# Substitutions at the interface of a nanobody with quinol monooxygenase YgiN

The starting design was a 119-residue nanobody (VHH), modelled with all three CDRs against a largely loop and helix surface of the bacterial quinol monooxygenase YgiN. All structures and effects described here were predicted by computation, and none was measured in the laboratory.

Target sequence: MLDTLSPTTARPSRPLAVPPVATAVPGVIELRQYTLHPGRRDELITLFEREFIETQEAAGMHLLGQFRDLDDPDRFVWLRGFADMATRREALARFYQGQAWRANRDAANATMIDSDNVLLLQPAHPGPGLRVSAPPPAMDAAAPEQARVVICLHHFDAPVSQEWRDHFEQIQRPWLEEMQARVLGTLVSSTAPNDYAALPVREGEHVFACLLQFADEATHERCDRQLQAAWRIGAQPHRTELLRLAPTARSRMGRDPRPGGEA

Starting design: EVQLLESGGGEVQPGGSLRLSCAASGFWLYFVIMSWYRQAPGKQREWVSHIFLSGGTEYAESVKGRFTISRDNAKNTLYLQMSSLRAEDTAVYYCARIGRYSRTPSDVWGQGTLVTVKP

Folding the sequences together gives this model.
Amino acid sequence: MLDTLSPTTARPSRPLAVPPVATAVPGVIELRQYTLHPGRRDELITLFEREFIETQEAAGMHLLGQFRDLDDPDRFVWLRGFADMATRREALARFYQGQAWRANRDAANATMIDSDNVLLLQPAHPGPGLRVSAPPPAMDAAAPEQARVVICLHHFDAPVSQEWRDHFEQIQRPWLEEMQARVLGTLVSSTAPNDYAALPVREGEHVFACLLQFADEATHERCDRQLQAAWRIGAQPHRTELLRLAPTARSRMGRDPRPGGEA
Amino acid sequence: EVQLLESGGGEVQPGGSLRLSCAASGFWLYFVIMSWYRQAPGKQREWVSHIFLSGGTEYAESVKGRFTISRDNAKNTLYLQMSSLRAEDTAVYYCARIGRYSRTPSDVWGQGTLVTVKP
């Protein structure tokens, strides 16, 4: 029902209060890329979606999105979030010492060549880091066949500058949105040391990540060449990597072609 | 904190066998690819074998059929079972965790254990 309070006699129907800052606003995000043995990716995805979404969330993590890599059929990409590094350490310990992991780790590992391609990231600016649907889709949800996500990773030789971050917001984001590439969020490398050494991560790298959603494959394909555009802003990235992704059935990211606007 | 400690080297006759061990601390072996390398006197360090998270393995052609890499996840220990040893297998053997996508944090190497195959 629409709020029918009149503008002259009503306060805005939306509360001025603290909307929870895009709740579960993770201060720490892991971008995880697993390499699987040939033909074993869907086996892992089935296991993951059955056993590891609710159980990781119960341990205090946010399961942000899961994806098939479209350029590499043996790569599974996913993101999880934590409020901060201390929360991350505690949640990881709780999950990996828990029954769900112990009962399923041999089956999960049997699909894998590696699982240590992990970037520790944080929001690039104050405010919401990523936009995701909530809650996770149900166990029997269908995969959104046409949905496309691209993660653009810009690698720098030094920490990502404020100049780059400002340019992204003033110039690159509007340009991307004109091409119908909806920005789900922007992240930069965390400088915090990995305090959960049992799970190695990539450290000492300087990455700016931009996560893009496209309504369908055709829209993504029209934009694909332009996503590699080089920008001339002081220090430039020495490498840009594009992860071209299709969300899995239970992914919170990439499903809503018109996620709620963040203006 | 993160360490790899090799043991089990020694002198052996041609055709003999040795089992090398590598105890890992500070991380769990079943989350990473683990490798063995070796370096003969005056030669460059060369890859010998690795084991994937799945337990799948690959070997350098020069050792295939004679060496077996394995791990014991409960003891957090990597092994190299060497058999049918030859003079050319004489080398310092290193256990390593080598990142496939980045060397950050840096690669982890043990200090090595010497294997000598005497004539």
């Amino acid at each position: 029902m629409l709020d029918t309070l009149s503008p002259t006699t009503a306060r805005p129907s939306r509360p001025l209060a603290v909307p929870p800052v895009a709740t579960a606003v993770p201060g720490v995000i892991e971008l995880r890329q697993y390499t699987l043995h040939p033909g074993r990716r869907d086996e892992l995805i089935t296991l993951f979606e059955r056993e590891f979404i609710e159980t990781q969330e119960a341990a205090g993590m946010h399961l942000l999105g899961q994806f098939r890599d479209l350029d590499d059929p043996d790569r599974f990409v996913w993101l999880r979030g934590f409020a901060d590094m201390a929360t991350r350490r505690e949640a990881l310990a709780r999950f990996y010492q828990g029954q769900a992991w112990r009962a399923n780790r041999d089956a999960a590992n049997a699909t894998m060549i590696d699982s240590d391609n992990v970037l520790l990231l944080q929001p690039a600016h104050p405010g919401p880091g990523l936009r995701v649907s909530a809650p996770p889709p149900a166990m029997d949800a269908a995969a959104p066949e046409q949905a496309r996500v691209v993660i653009c990773l810009h690698h720098f030789d030094a920490p990502v500058s404020q100049e780059w971050r400002d340019h992204f917001e003033q110039i690159q984001r509007p340009w991307l949105e004109e091409m119908q590439a909806r920005v789900l969020g922007t992240l930069v490398s965390s400088t915090a040391p990995n305090d959960y050494a049992a799970l190695p991560v990539r450290e000492g790298e300087h990455v700016f990540a931009c996560l893009l959603q496209f309504a369908d494959e055709a829209t993504h394909e029209r934009c694909d060449r332009q996503l590699q555009a080089a920008w001339r802003i002081g220090a430039q990235p020495h490498r840009t990597e594009l992860l071209r992704l299709a969300p899995t059935a239970r992914s919170r990211m990439g499903r809503d072609p018109r996620p709620g606007g963040e203006a | 904190e993160v360490q790899l400690l090799e043991s089990g080297g020694g002198e052996v006759q041609p055709g003999g066998s040795l089992r090398l061990s590598c105890a890992a601390s500070g991380f769990w072996l079943y989350f990473v690819i683990m490798s063995w390398y070796r370096q003969a006197p005056g030669k460059q360090r060369e890859w010998v074998s690795h084991i994937f998270l799945s337990g799948g393995t690959e070997y350098a052609e020069s050792v295939k059929g004679r060496f077996t890499i394995s791990r014991d996840n409960a003891k957090n220990t990597l092994y190299l079972q060497m058999s049918s040893l030859r003079a050319e297998d004489t080398a310092v053997y290193y256990c390593a965790r080598i990142g496939r996508y980045s060397r950050t944090p840096s690669d982890v190497w043990g200090q090595g254990t010497l294997v000598t195959v005497k004539p």

Residues are numbered sequentially along each chain, not by an antibody scheme. In CDR1, Phe31 lay against target Tyr96, Trp101 and Leu199. In CDR2, Leu53 and Ser54 paired their backbones with that of the target at Asn109, Met112 and Ile113. In CDR3, Arg100 formed a salt bridge with target Asp114, and Tyr101 hydrogen-bonded to target Thr35 and Asp114. Each variant was made from, and compared with, the running best, initially this design.

## Positions across the three CDRs

S102R, in CDR3, came out behind in the prediction. Ser102 had only grazed target Arg202 and Glu205, and the arginine found no stable partner. Binder Tyr101 also exchanged its hydrogen bond to target Asp114 for one to Asn117. The added charge apparently brought nothing to offset this rearrangement.

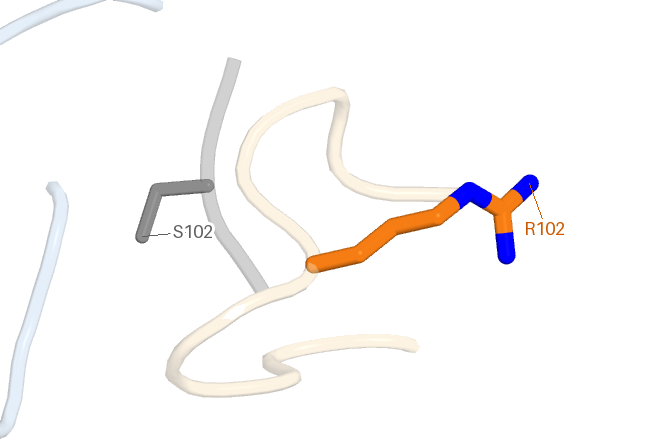
S102R, with the old binder laid onto the new pose, the old side chain gray and the new one orange; target residues, blue in close-ups, are here too distant to be drawn. Dashes in these pictures mark polar contacts in a single prediction; the discussion ignores those that don't recur across predictions.

F31L, in CDR1, was predicted to be strongly deleterious. Phe31 had rested against target Tyr96, Trp101 and Leu199, whereas the leucine variant could not be placed reliably. A shorter, branched side chain may fit this hydrophobic patch poorly, although no dependable contacts were available to confirm it.

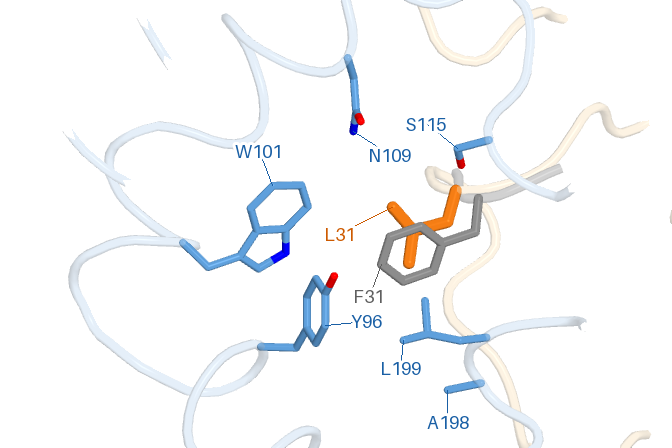
F31L with target Tyr96, Trp101, Asn109, Ser115, Ala198 and Leu199.

For F52Y, in CDR2, the predicted effect was neutral. Either ring lay against target His37 and Ile113, and the added hydroxyl made no new interaction. The starting design remained the running best.

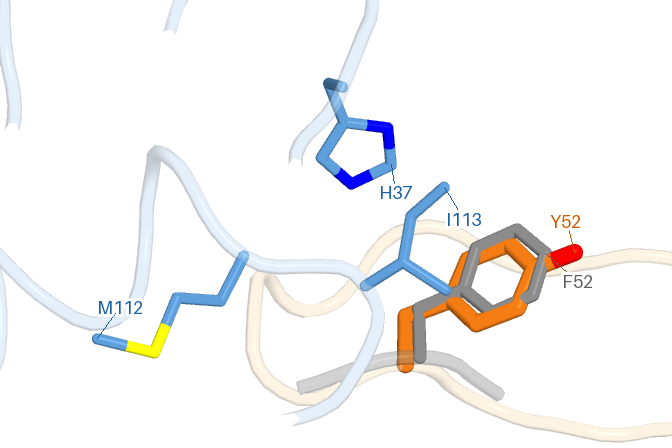
F52Y with target His37, Met112 and Ile113.

F31M came out ahead in the prediction and became the running best. Methionine kept the contacts with target Trp101 and Leu199, while target Tyr96 was now met by binder Trp28 instead. Since leucine had fared badly, hydrophobicity alone seemed insufficient. The longer, unbranched methionine may have reached the patch as phenylalanine did while leaving room for Trp28.

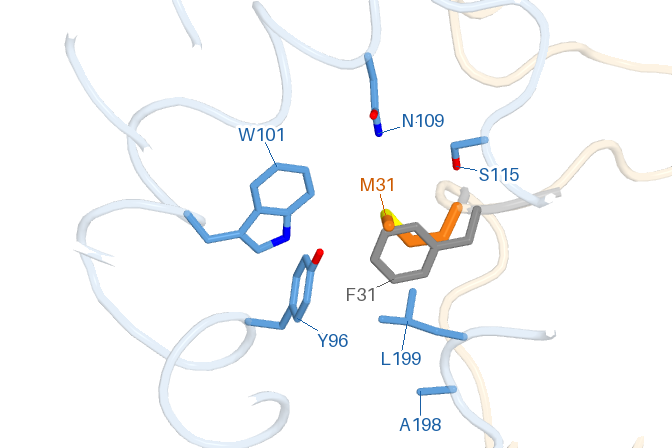
F31M with target Tyr96, Trp101, Asn109, Ser115, Ala198 and Leu199.

F52Y, repeated with Met31 in place, was again predicted to be neutral and was not retained. Target His37 and Ile113 were the partners both before and after, suggesting that the shared aromatic ring did the work.

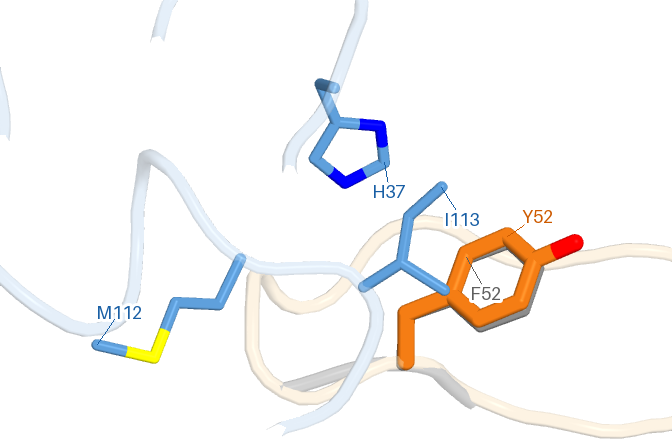
F52Y in the Met31 binder, with target His37, Met112 and Ile113.

## Aromatic side chains of CDR1 and CDR3

The predicted effect of W28I was strongly negative. Trp28 had spanned target Tyr96, Tyr196 and Ala198, but isoleucine reached only Ala198, and the nanobody shifted on the target. Binder Arg103 came against target Glu205, while binder Tyr101 lost its packing against target Asp114. The broad indole ring probably helped to fix the nanobody's orientation.

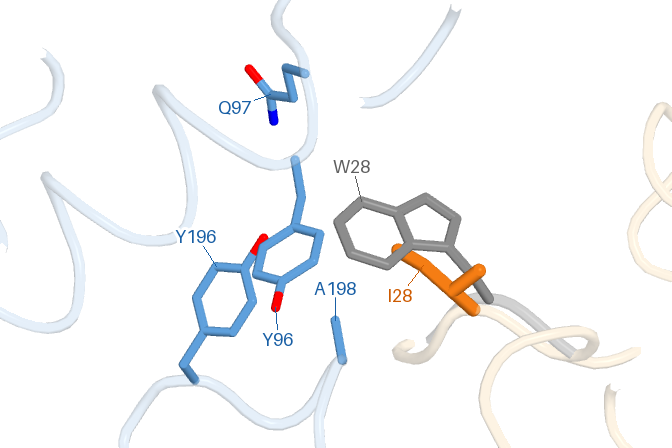
W28I with target Tyr96, Gln97, Tyr196 and Ala198.

Y101T came out level in the prediction and was not carried forward. Tyr101 had hydrogen-bonded to target Thr35 and Asp114 and lain against Asp114, Asp116, Asn117 and Arg202; threonine merely brushed target Glu203 and Glu205. Binder Arg100, however, gained a salt bridge to target Asp116 and a contact with Asn117, which may have made up the loss.

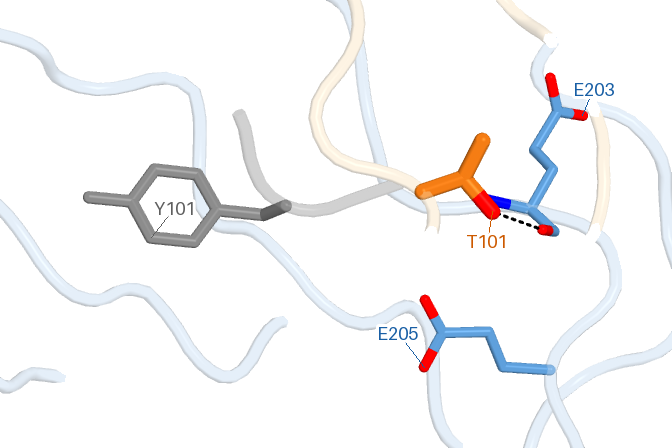
Y101T, with the old binder laid onto the new pose, beside target Glu203 and Glu205.

W28L was predicted to be deleterious. Like isoleucine, leucine kept the contact with target Ala198 and lost those with Tyr96 and Tyr196, though at a smaller cost. Both results suggested that a compact aliphatic group could not match the indole's reach toward the target's tyrosines.

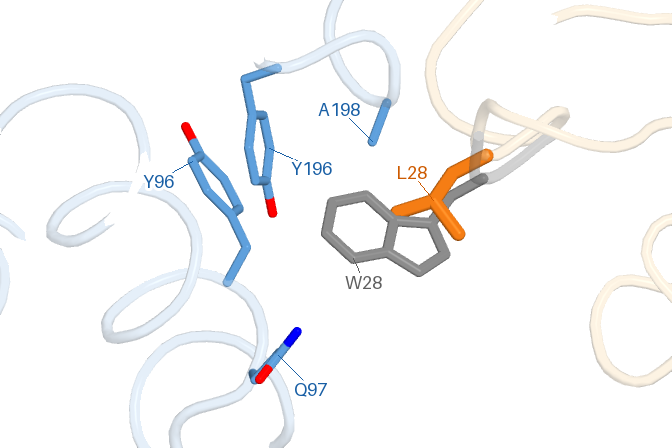
W28L with target Tyr96, Gln97, Tyr196 and Ala198.

Y101L fell far behind in the prediction, leaving the F31M variant as the running best. Tyrosine's network around target Thr35, Asp114 and Asn117 gave way to a complex too uncertain to interpret. Because threonine had been tolerated, losing the ring was an unlikely sole cause. A wholly nonpolar side chain may instead have been ill suited to these polar, charged surroundings.

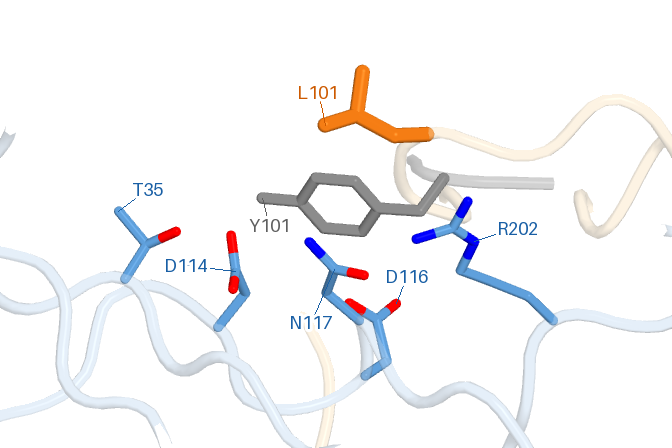
Y101L with target Thr35, Asp114, Asp116, Asn117 and Arg202.

Y30D had a positive predicted effect and joined Met31 in the running best. Tyr30 had leaned on target Arg105 and hydrogen-bonded to it. Aspartate formed a salt bridge there, kept the backbone hydrogen bond to target Asn109 and added one from its side chain. Elsewhere, binder Val2 met target Ala197, and binder Arg97 hydrogen-bonded to that residue's backbone. Together these gains apparently outweighed the like charge of nearby target Asp106.

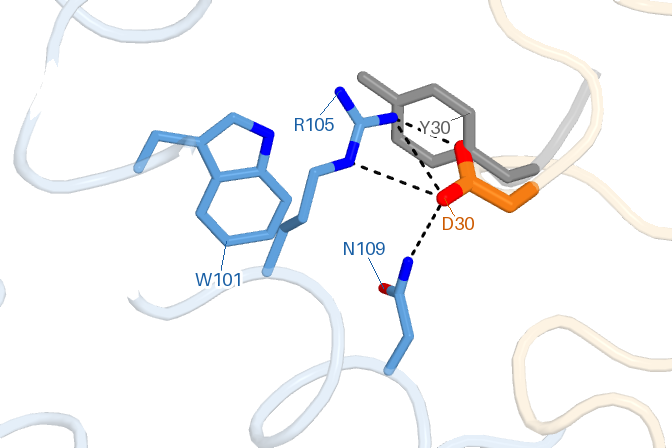
Y30D with target Trp101, Arg105 and Asn109.

## Positions along the target's loops

R97Y, at the base of CDR3, was predicted to be strongly deleterious. Tyrosine preserved the contact with target Pro200 but not the hydrogen bond to the Ala197 backbone. Binder Tyr101 and Ser102 gained hydrogen bonds to target Asp116, yet binder Ile33 and Phe52 lost contact with target Asp114 and His37, respectively, and binder Leu53 lost its backbone pairing with target Ile113. The disturbance thus seemed to spread to the other CDRs.

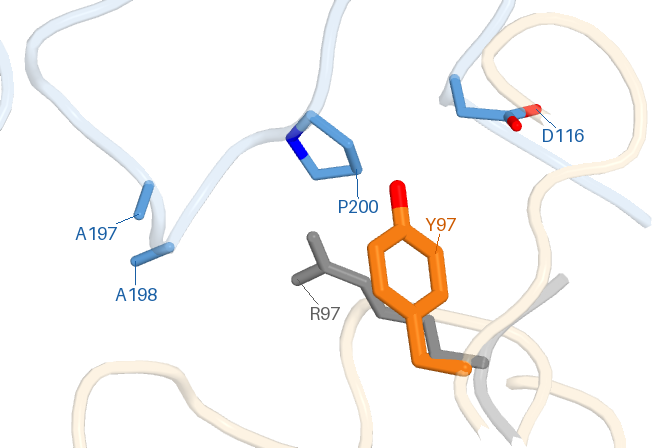
R97Y with target Asp116, Ala197, Ala198 and Pro200.

With S54F, in CDR2, the design came out far behind in the prediction. Ser54 had hydrogen-bonded to target His37 and, backbone to backbone, to Asn109 and Met112. Phenylalanine lay against target His37 and Ala110 with none of these bonds. Binder Leu53 and Ser106 picked up interactions with target Asn109 and Glu203, respectively, but binder Ile33 and Phe52 lost packing. The bulky ring probably kept the backbones from approaching closely.

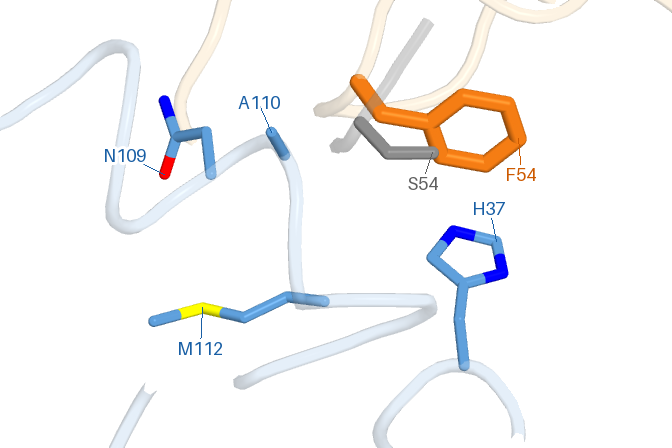
S54F with target His37, Asn109, Ala110 and Met112.

G99H, in CDR3, was predicted to be beneficial and was carried forward with Asp30 and Met31. Glycine had scarcely reached target Asp116. Histidine hydrogen-bonded to that residue's backbone and settled among target Asp116, Pro200, Val201 and Arg202. Binder Ser102 gained a hydrogen bond to the backbone of target Glu203, although binder Ile33 lost contact with target Ile113. The imidazole appeared to fill unused space between two target loops.

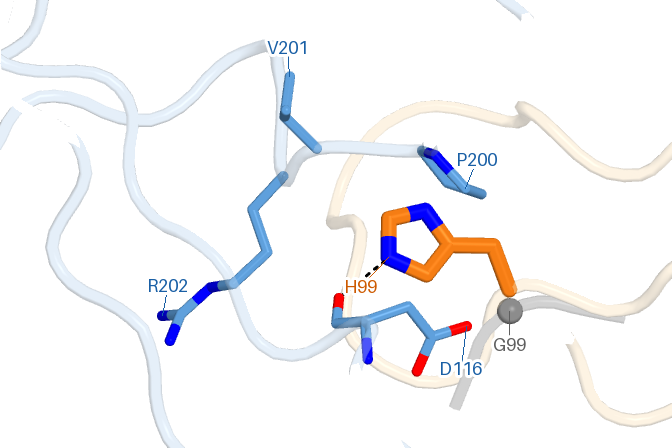
G99H with target Asp116, Pro200, Val201 and Arg202.

G26L, in CDR1, made no appreciable difference in the prediction and was not kept. Glycine and leucine alike only skimmed target Ala198, so the extra bulk presumably had little surface to engage.

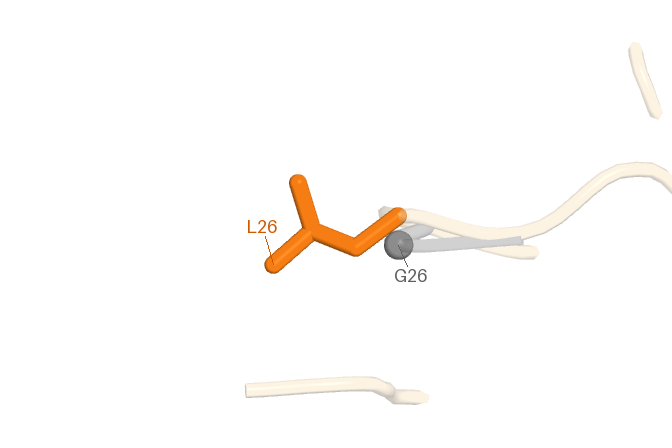
G26L, with no target residue near enough to be drawn.

For R97F, the predicted effect was strongly negative. Phenylalanine rested on target Pro200 but could not supply arginine's hydrogen bond to the backbone of target Ala197. Binder Val2 also lost contact with that alanine, and binder Ser102 lost its bond to target Glu203. As with tyrosine, a rigid ring seemed a poor replacement for a long, flexible hydrogen-bond donor.

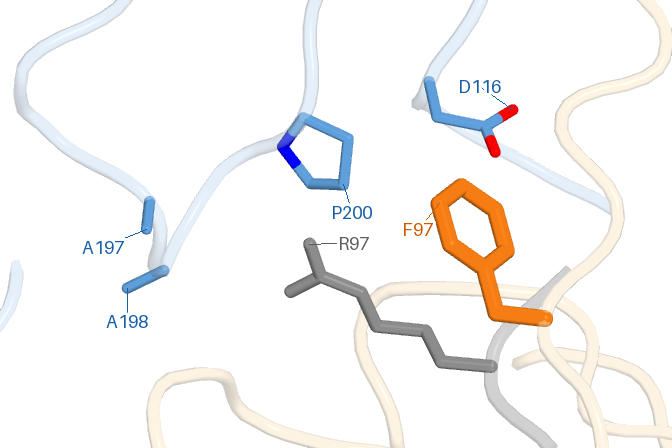
R97F with target Asp116, Ala197, Ala198 and Pro200.

## The interface as a whole

The best design overall carried Y30D, F31M and G99H. It came out far ahead of the starting design in the prediction, and its interface was modelled with confidence.

Final design: EVQLLESGGGEVQPGGSLRLSCAASGFWLDMVIMSWYRQAPGKQREWVSHIFLSGGTEYAESVKGRFTISRDNAKNTLYLQMSSLRAEDTAVYYCARIHRYSRTPSDVWGQGTLVTVKP

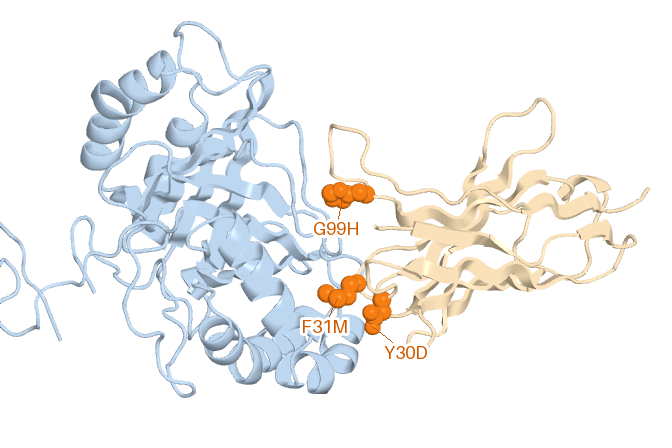
The whole final complex, with the target pale blue, the binder pale orange and the side chains from Y30D, F31M and G99H as orange spheres.

In CDR1, the predictions favored a large aromatic residue at binder position 28 against target Tyr96 and Ala198, a carboxylate at 30 facing target Arg105 and Asn109, and a flexible methionine at 31 against target Trp101 and Leu199. In CDR2, they accepted either phenylalanine or tyrosine at 52 and favored the small, polar serine at 54, where it and Leu53 paired with the target backbone. In CDR3, they favored arginine at 97 and histidine at 99, each able to hydrogen-bond to the backbone of a target loop.

Binder position 101 tolerated tyrosine or threonine, both bearing a hydroxyl, and added bulk at 26 brought no gain. The predictions argued against branched aliphatic residues at 28, leucine at 31 or 101, a bulky ring at 54, phenylalanine or tyrosine at 97, and arginine at 102.